The starting design is a nanobody that sits with its CDR2 and CDR3 loops against a bacterial VWA domain-containing protein.

Target: MAGQGMGEYCVDIVMCIDATGSMAPIIDEVKKNAISFYEKFIESMEENDKEVETLRIKVIAFRDYGCDSEPMIESQFFTLPEGNDEFRAFVNGIEAKGGGDTPENALEAIALALKSDWTTGGAKRRHVILVFSDAPALPLGARASSSSYPSGMPADIAQLGAWWEATDQTLGSNYQAKAGRLVAFVPNAEPWTELQAWNRYWPAFSPAGTGLPDVDIQSAIDLVVGSF

Starting nanobody: QVQLVESGGGMVQPGGSLRLSCAASGFSFSNYMMSWVRRAPGKGPEWVSVINPVGTSKSYADSVEGRFTISRDNAKNTLYLQMNSLKPEDTALYYCARIELTTSGRFKYYWGQGTQVTVSS

Predicted complex (target, then binder):
């Protein structure tokens, strides 16, 4: 009796999507799978003998704070499956434009994800940051002079790493390092290679010399679940 | 040409230990996630453990958690599995696997020939 509920996972996923024009195939894949995301996630968990109590998903669409009128678009958490329509509607509102293959503010998106209202419930928690990008990331703070640049960002990648390990109290959220998983579909380029020093970081590097391929959403889910 | 060669299997009593090795060649070993997979008699493949490219992140099947440790030495292009407190149900052919993200966005696995682990009294 007591053991049945103790194996269940409370999973929060913050999906950070590079919303530049070259990322349209990834955004379309997410749109196409938004309604079935919960079922695909449950299936992957069951294949690994894991049970899900709650699944919440949040989306951060990021670009360049220096170049775009809407450089960062962030949803609230949607509880799935009840919030499937709201999740799909948010993703449908993401326009893949701008950027090209220039670096974007992906590290600020990760920082914002860490600031999320993460779940503290359940016997087992996962605080997942799932990143899709086809470019290197701008250094933290490179766009700090932009009027849209958010307050409270970490000064550099070392401070972001301290947030990731929950050893720097300036983060201020209920993120728990033990629950943290950073799963990244990104190029084999800086800073994505430098982040390999982090614990609980799972990069799936793009094939050499190419942009990010079409990502199969089931494969992304499987890597997230495999990181547990 | 990708080659993965497992070694270190053998016969051991319950409660014993073994260390498996996997020698990799023909590719840039340090760029890939690596995994151990086992196949017990009469069963399909069972995932055992996975390690990220630099070895800082590791994940285990519940059945081996706390008893098995995956590790890698990128300077020697070698993957390891330290198996402690072995049980009869750990008896299987153990495979080393390279995990690759393809241009179609799906993962592809490359397998070695396997090394037999037998746990019996």
């Amino acid at each position: 009796m007591a053991g049945q509920g103790m194996g269940e996972y409370c999973v929060d996923i913050v999906m950070c999507i590079d919303a530049t024009g070259s990322m349209a195939p990834i955004i379309d894949e997410v749109k196409k799978n938004a309604i079935s995301f919960y079922e695909k996630f449950i299936e992957s968990m069951e294949e690994n003998d894991k049970e899900v109590e709650t699944l919440r998903i949040k989306v951060i669409a990021f670009r360049d704070y220096g170049c775009d009128s809407e450089p960062m678009i962030e949803s609230q958490f949607f509880t799935l499956p009840e919030g499937n329509d709201e999740f799909r509607a948010f993703v449908n509102g993401i326009e893949a434009k701008g950027g090209g293959d220039t670096p974007e503010n992906a590290l600020e998106a990760i920082a914002l994800a860490l600031k999320s209202d993460w779940t503290t419930g359940g016997a087992k928690r996962r605080h997942v940051i799932l990143v899709f990008s086809d470019a290197p990331a701008l250094p933290l703070g490179a766009r700090a002079s932009s009027s849209s640049y958010p307050s409270g960002m970490p000064a550099d990648i070392a401070q972001l790493g301290a947030w990731w390990e929950a050893t720097d109290q300036t983060l201020g959220s209920n993120y728990q390092a033990k629950a943290g998983r950073l799963v990244a579909f990104v190029p084999n380029a800086e800073p994505w290679t430098e982040l390999q020093a982090w614990n609980r970081y799972w990069p799936a590097f793009s094939p050499a010399g190419t942009g990010l391929p079409d990502v199969d959403i089931q494969s992304a889910i499987d890597l997230v679940v495999g990181s547990f | 040409q990708v080659q993965l060669v497992e070694s270190g299997g053998g016969m051991v009593q319950p409660g014993g230990s073994l260390r498996l090795s996997c020698a990799a060649s023909g590719f840039s070993f340090s760029n890939y996630m690596m995994s151990w997979v086992r196949r017990a008699p009469g069963k399909g493949p069972e995932w055992v453990s996975v390690i990220n490219p630099v070895g800082t992140s590791k994940s285990y099947a519940d059945s081996v958690e706390g008893r098995f440790t995956i590790s890698r030495d990128n300077a020697k292009n070698t993957l390891y599995l330290q198996m402690n407190s072995l049980k009869p149900e750990d008896t299987a052919l153990y495979y080393c696997a390279r995990i690759e993200l393809t241009t179609s966005g799906r993962f592809k696995y490359y397998w070695g020939q396997g090394t037999q682990v037998t746990v019996s009294s």

All structures and binding outcomes here are computer predictions, not measurements. Residues are numbered sequentially along each chain, without an antibody scheme.

CDR2 lies along the target's Gln196 to Pro203 stretch, hydrogen bonding to its backbone and gathering around Trp202. From CDR3, Leu101 and Phe107 share a hydrophobic patch around target Phe185 and Ala204. Each candidate is compared with its parent, the best design so far.

Binder Thr56 in CDR2 hydrogen bonds to the backbone of target Gln196 and Trp198 and rests against Ala197. Would ordering p.Thr56Ser give me a better binder?

Prediction: No, an equivalent binder is expected, and the parent stays. Serine keeps those hydrogen bonds but loses the Ala197 contact, while binder Gly105 loses its bond to target Ser219. Threonine's methyl group seems dispensable.

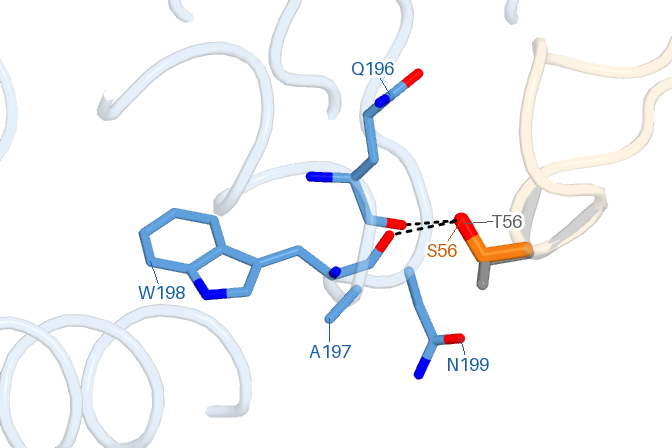
The p.Thr56Ser change, with the old side chain gray, the new one orange, and target Gln196, Ala197, Trp198 and Asn199 blue. Only one of the repeated predictions is pictured each time, with dashes for its possible hydrogen bonds; a bond that most other predictions lack is treated as absent in the text.

Binder Asn52 in CDR2 hydrogen bonds to the backbone of target Tyr201 and leans on Trp202. Would the nanobody bind better or worse after p.Asn52Tyr?

Prediction: Far worse, as modelled, so Asn52 stays. The candidate cannot be placed reliably on the target. A tyrosine ring probably cannot fit where the short amide reaches the strand's backbone.

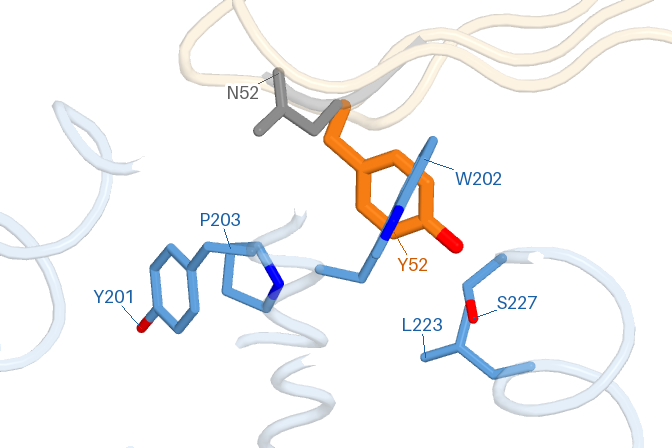
The p.Asn52Tyr candidate laid onto the parent's pose, with target Tyr201, Trp202, Pro203, Leu223 and Ser227.

I'm considering p.Leu101Trp, which replaces a CDR3 leucine nestled against target Phe185, Ala204 and Pro213. Does this candidate bind better or worse than the parent?

Prediction: Worse; computed binding drops sharply, and the change is discarded. Tryptophan meets target Phe185, Pro213 and Val215 but leaves Ala204. Binder Thr56 and Thr103 also lose contact with target Ala197 and Pro207, respectively. The broad double ring may be the wrong shape for this patch.

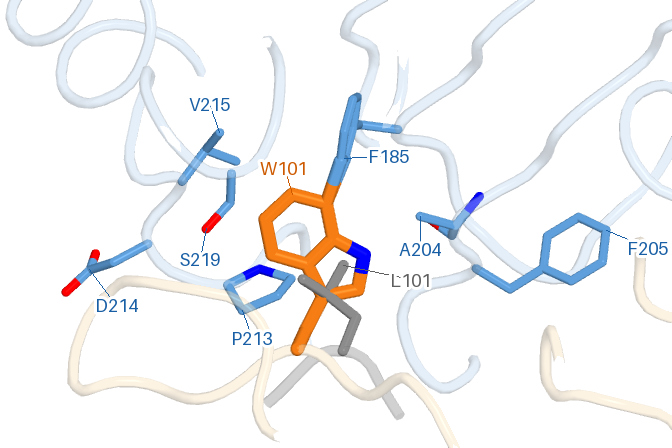
The p.Leu101Trp change among target Phe185, Ala204, Pro213 and Val215.

Binder Tyr109 in CDR3 has no lasting contact with the target. Which direction does affinity move with p.Tyr109Phe?

Prediction: Nowhere; predicted affinity stays about level, and the parent is retained. Phenylalanine does not engage the target either, so the missing hydroxyl probably has little role in binding.

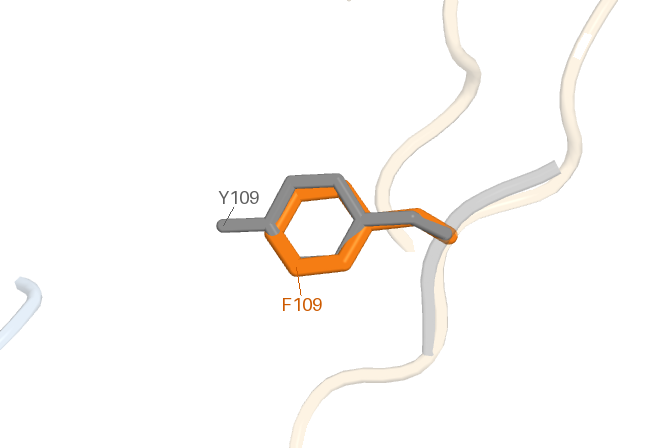
The p.Tyr109Phe change, with no target residue near enough to draw.

Binder Leu101 still occupies the patch formed by target Phe185, Ala204 and Pro213. Would ordering p.Leu101Arg improve on what I have?

Prediction: No, a much worse binder is expected, and leucine stays. Arginine keeps those contacts and adds hydrogen bonds to the backbone of target Ala204 and Asp214. Burying a charge in hydrophobic surroundings likely costs more than these bonds repay.

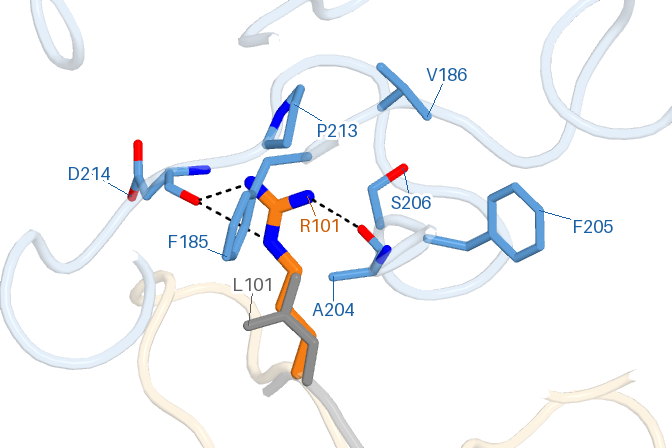
The p.Leu101Arg change among target Phe185, Ala204, Pro213 and Asp214.

Binder Pro53 in CDR2 rests against target Pro203. Would binding be better or worse after p.Pro53Asn?

Prediction: Better, as computed, and this candidate becomes the parent. Asparagine only grazes target Gln196, Pro203 and Phe205, so the contacts do not explain the gain. Removing proline's backbone constraint may let the loop settle more comfortably.

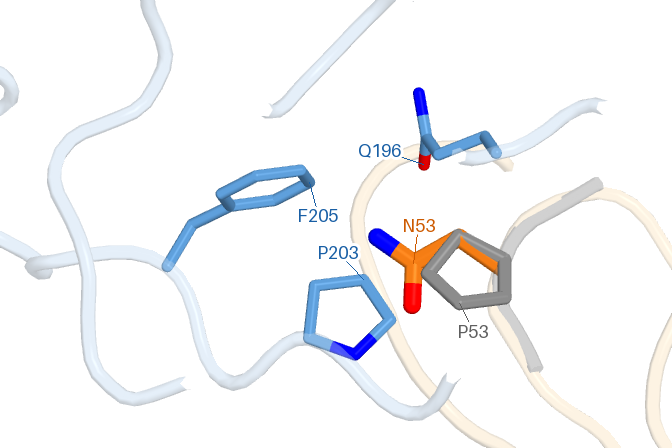
The p.Pro53Asn change beside target Gln196, Pro203 and Phe205.

I'm weighing p.Gly105His, at a CDR3 glycine whose backbone hydrogen bonds to target Ser219. Does this candidate bind better or worse than the parent?

Prediction: Worse; predicted binding falls steeply, and glycine is kept. No dependable bound arrangement emerges. The loop may need a backbone shape that favors glycine, or may lack room for a side chain.

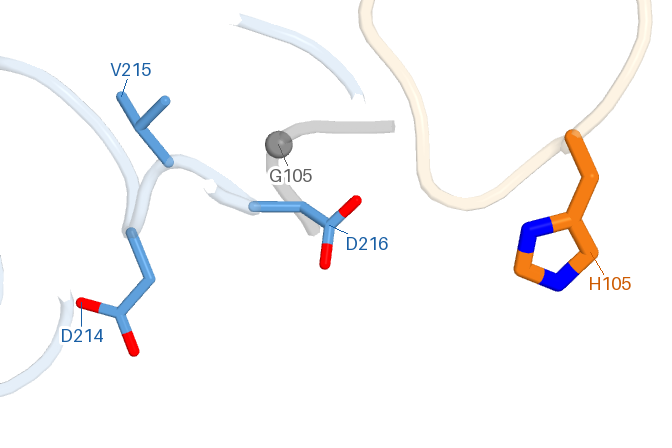
The p.Gly105His candidate laid onto the parent's pose, with target Asp214, Val215 and Asp216.

Binder Ser59 in CDR2 touches target Trp202 and Ser227 and hydrogen bonds to the backbone of Gly226, while binder Thr102 in CDR3 just brushes target Pro207. Which way does affinity move with p.Ser59Trp and p.Thr102Tyr together?

Prediction: Far downward, as modelled, and neither change is kept. Trp59 contacts target Trp202 and Phe228 but lacks the Gly226 bond. Tyr102 spreads across the target surface around Phe185, Phe205 and Val215 and bonds to the backbone of Ala204.

Elsewhere, binder Arg106 moves from target Asp216 to Gln218 and Asp222, binder Asp62 loses its salt bridge with target Lys50, and binder Thr103 leaves target Pro207. The bulky pair may push the interface out of its fit, though neither change can be blamed alone.

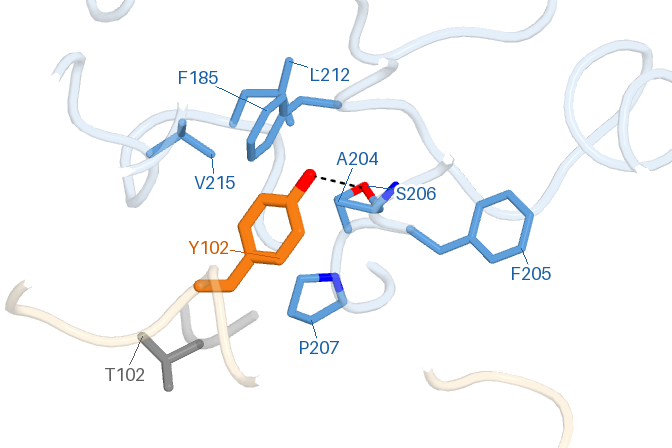
The p.Thr102Tyr change among target Phe185, Ala204, Phe205, Pro207 and Val215.

Binder Ser104 in CDR3 skims target Asp214 and Asp216. Would ordering p.Ser104Thr get me a better binder?

Prediction: No, predicted binding is comparable, so the parent stands. Threonine lightly touches the same residues and target Val215, while binder Thr103 loses contact with target Pro207. This marginal position seems to accept either small hydroxyl side chain.

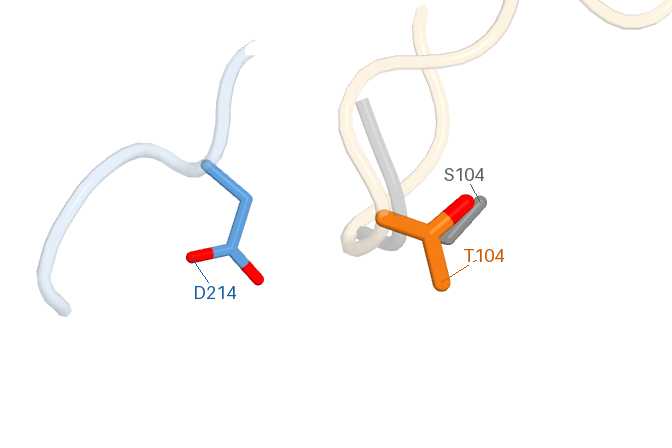
The p.Ser104Thr change beside target Asp214.

Binder Thr102 has only glancing contact with target Pro207, and the backbone of binder Gly105 bonds to target Ser219. Would the nanobody bind better or worse after p.Thr102Ser with p.Gly105Asp?

Prediction: Much worse, by computation, and both changes are dropped. Ser102 grazes target Asp214 and Ser219, and Asp105 finds no stable partner. Binder Thr103, Arg106 and Phe107 lose their respective contacts with target Pro207, Asp216 and Phe185. Losing glycine may distort CDR3, which would agree with the histidine result, but this pair does not isolate the cause.

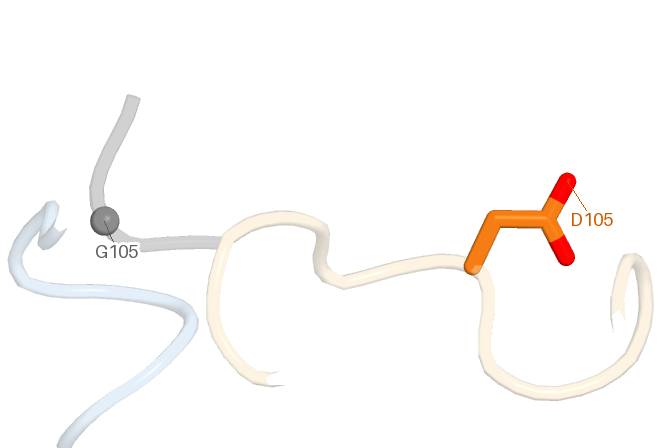
The p.Gly105Asp change, with the parent laid onto the new pose and no target residue near enough to draw.

In CDR2, binder Ser57 bonds to the backbone of target Arg200 and Tyr201 and lies against Arg200 and Trp202, while binder Lys58 scarcely reaches Trp202. If I order p.Ser57Asp with p.Lys58Ile, does it bind better or worse than the parent?

Prediction: Worse; expected binding drops heavily, and the parent remains. The candidate's placement is too uncertain to describe contacts. Aspartate may fit poorly where a small neutral residue meets the target backbone, although the isoleucine could also contribute.

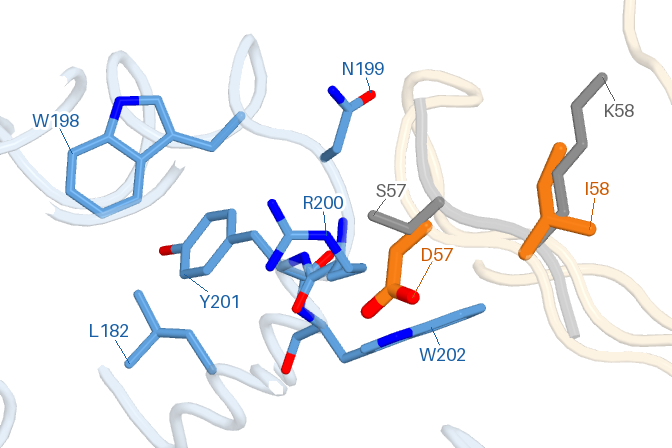
The p.Ser57Asp and p.Lys58Ile candidate laid onto the parent's pose, with target Trp198, Arg200, Tyr201 and Trp202.

Binder Asn53 lightly touches target Gln196, Pro203 and Phe205, and binder Leu101 now rests on target Phe185 and Ala204. Which direction does affinity take with p.Asn53Gln and p.Leu101Tyr?

Prediction: Upward; computed affinity rises, and both changes enter the parent. Gln53 hydrogen bonds to the backbone of target Pro203. Tyr101 keeps leucine's contacts and adds target Phe205 and Pro213. Glutamine's reach may help, and a single uncharged ring may suit the patch better than tryptophan or arginine, but the credit cannot be divided.

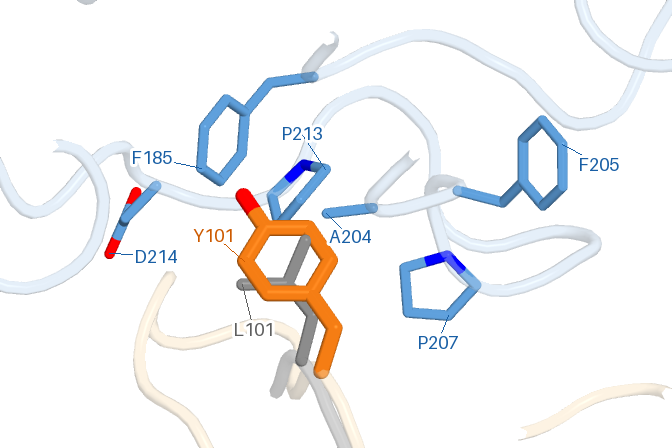
The p.Leu101Tyr change among target Phe185, Ala204, Phe205, Pro207 and Pro213.

In this parent, binder Thr102 sits at the fringe of target Pro207 and Pro213. Would ordering p.Thr102Tyr alone give me a better binder?

Prediction: No, a worse binder is predicted, so threonine stays. Tyr102 makes broad contact, including with target Phe185, Phe205, Leu212 and Val215, and bonds to the backbone of Ala204. However, binder Tyr101 trades target Phe205 for Leu223, binder Thr103 leaves target Pro207, and binder Gly105 loses its backbone bond with target Asp214. The neighboring tyrosines probably compete for one patch, so the added contact comes at the expense of the loop's fit.

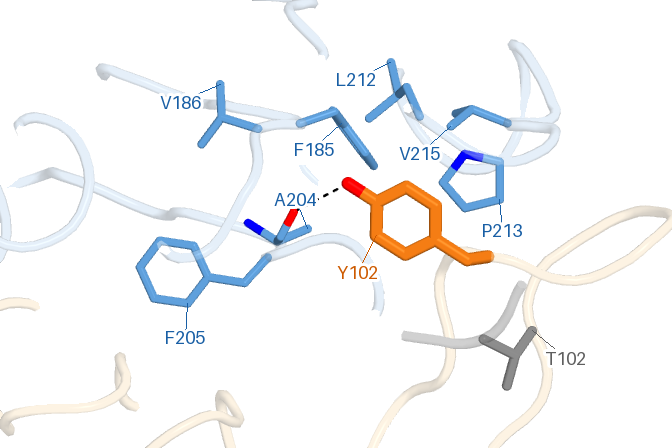
The p.Thr102Tyr change among target Phe185, Ala204, Phe205, Leu212, Pro213 and Val215.

Binder Gln53 hydrogen bonds to the backbone of target Pro203. Would binding be better or worse after p.Gln53Met?

Prediction: Better, as modelled, and the change is kept. Methionine gives up the bond and lies against target Phe205, suggesting that a flexible nonpolar chain suits this aromatic neighbor. In the framework, binder Asp62 gains a hydrogen bond to target Tyr9, while binder Glu46 comes near the like-charged target Asp49, a possible cost.

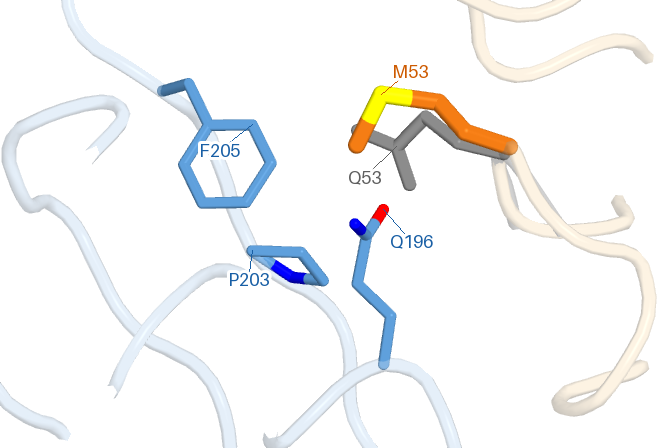
The p.Gln53Met change beside target Gln196, Pro203 and Phe205.

This candidate is the best overall. It differs from the start by p.Pro53Met and p.Leu101Tyr and is predicted to bind far better, with a confidently modelled interface.

Final nanobody: QVQLVESGGGMVQPGGSLRLSCAASGFSFSNYMMSWVRRAPGKGPEWVSVINMVGTSKSYADSVEGRFTISRDNAKNTLYLQMNSLKPEDTALYYCARIEYTTSGRFKYYWGQGTQVTVSS

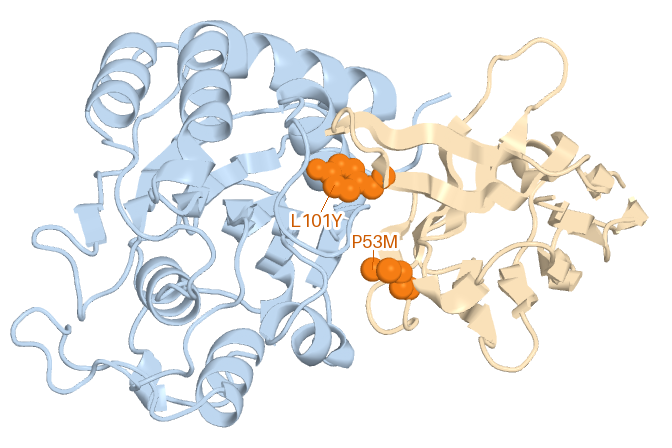
The whole final complex, with the target pale blue, the binder pale orange, and the changed side chains Met53 and Tyr101 as orange spheres.

The predictions favor a binder that holds this target in two places. Around target Trp202, they favor compact polar residues at binder positions 52, 56, 57 and 59 that hydrogen bond to the target backbone, with either threonine or serine serving at 56. Methionine is favored at binder position 53, next to target Phe205. On the hydrophobic patch around target Phe185, the favored design uses binder Tyr101, tested only alongside another change, and the unvaried Phe107, supported by a small Thr102 and by Gly105.

Conservative changes at binder positions 104 and 109 make little predicted difference. The predictions argue against tyrosine at 52 or 102, tryptophan or arginine at 101, and replacing Gly105, and less certainly against aspartate at 57 or tryptophan at 59. They favor added contact where it leaves the neighboring residues seated and keeps charge out of the hydrophobic patch.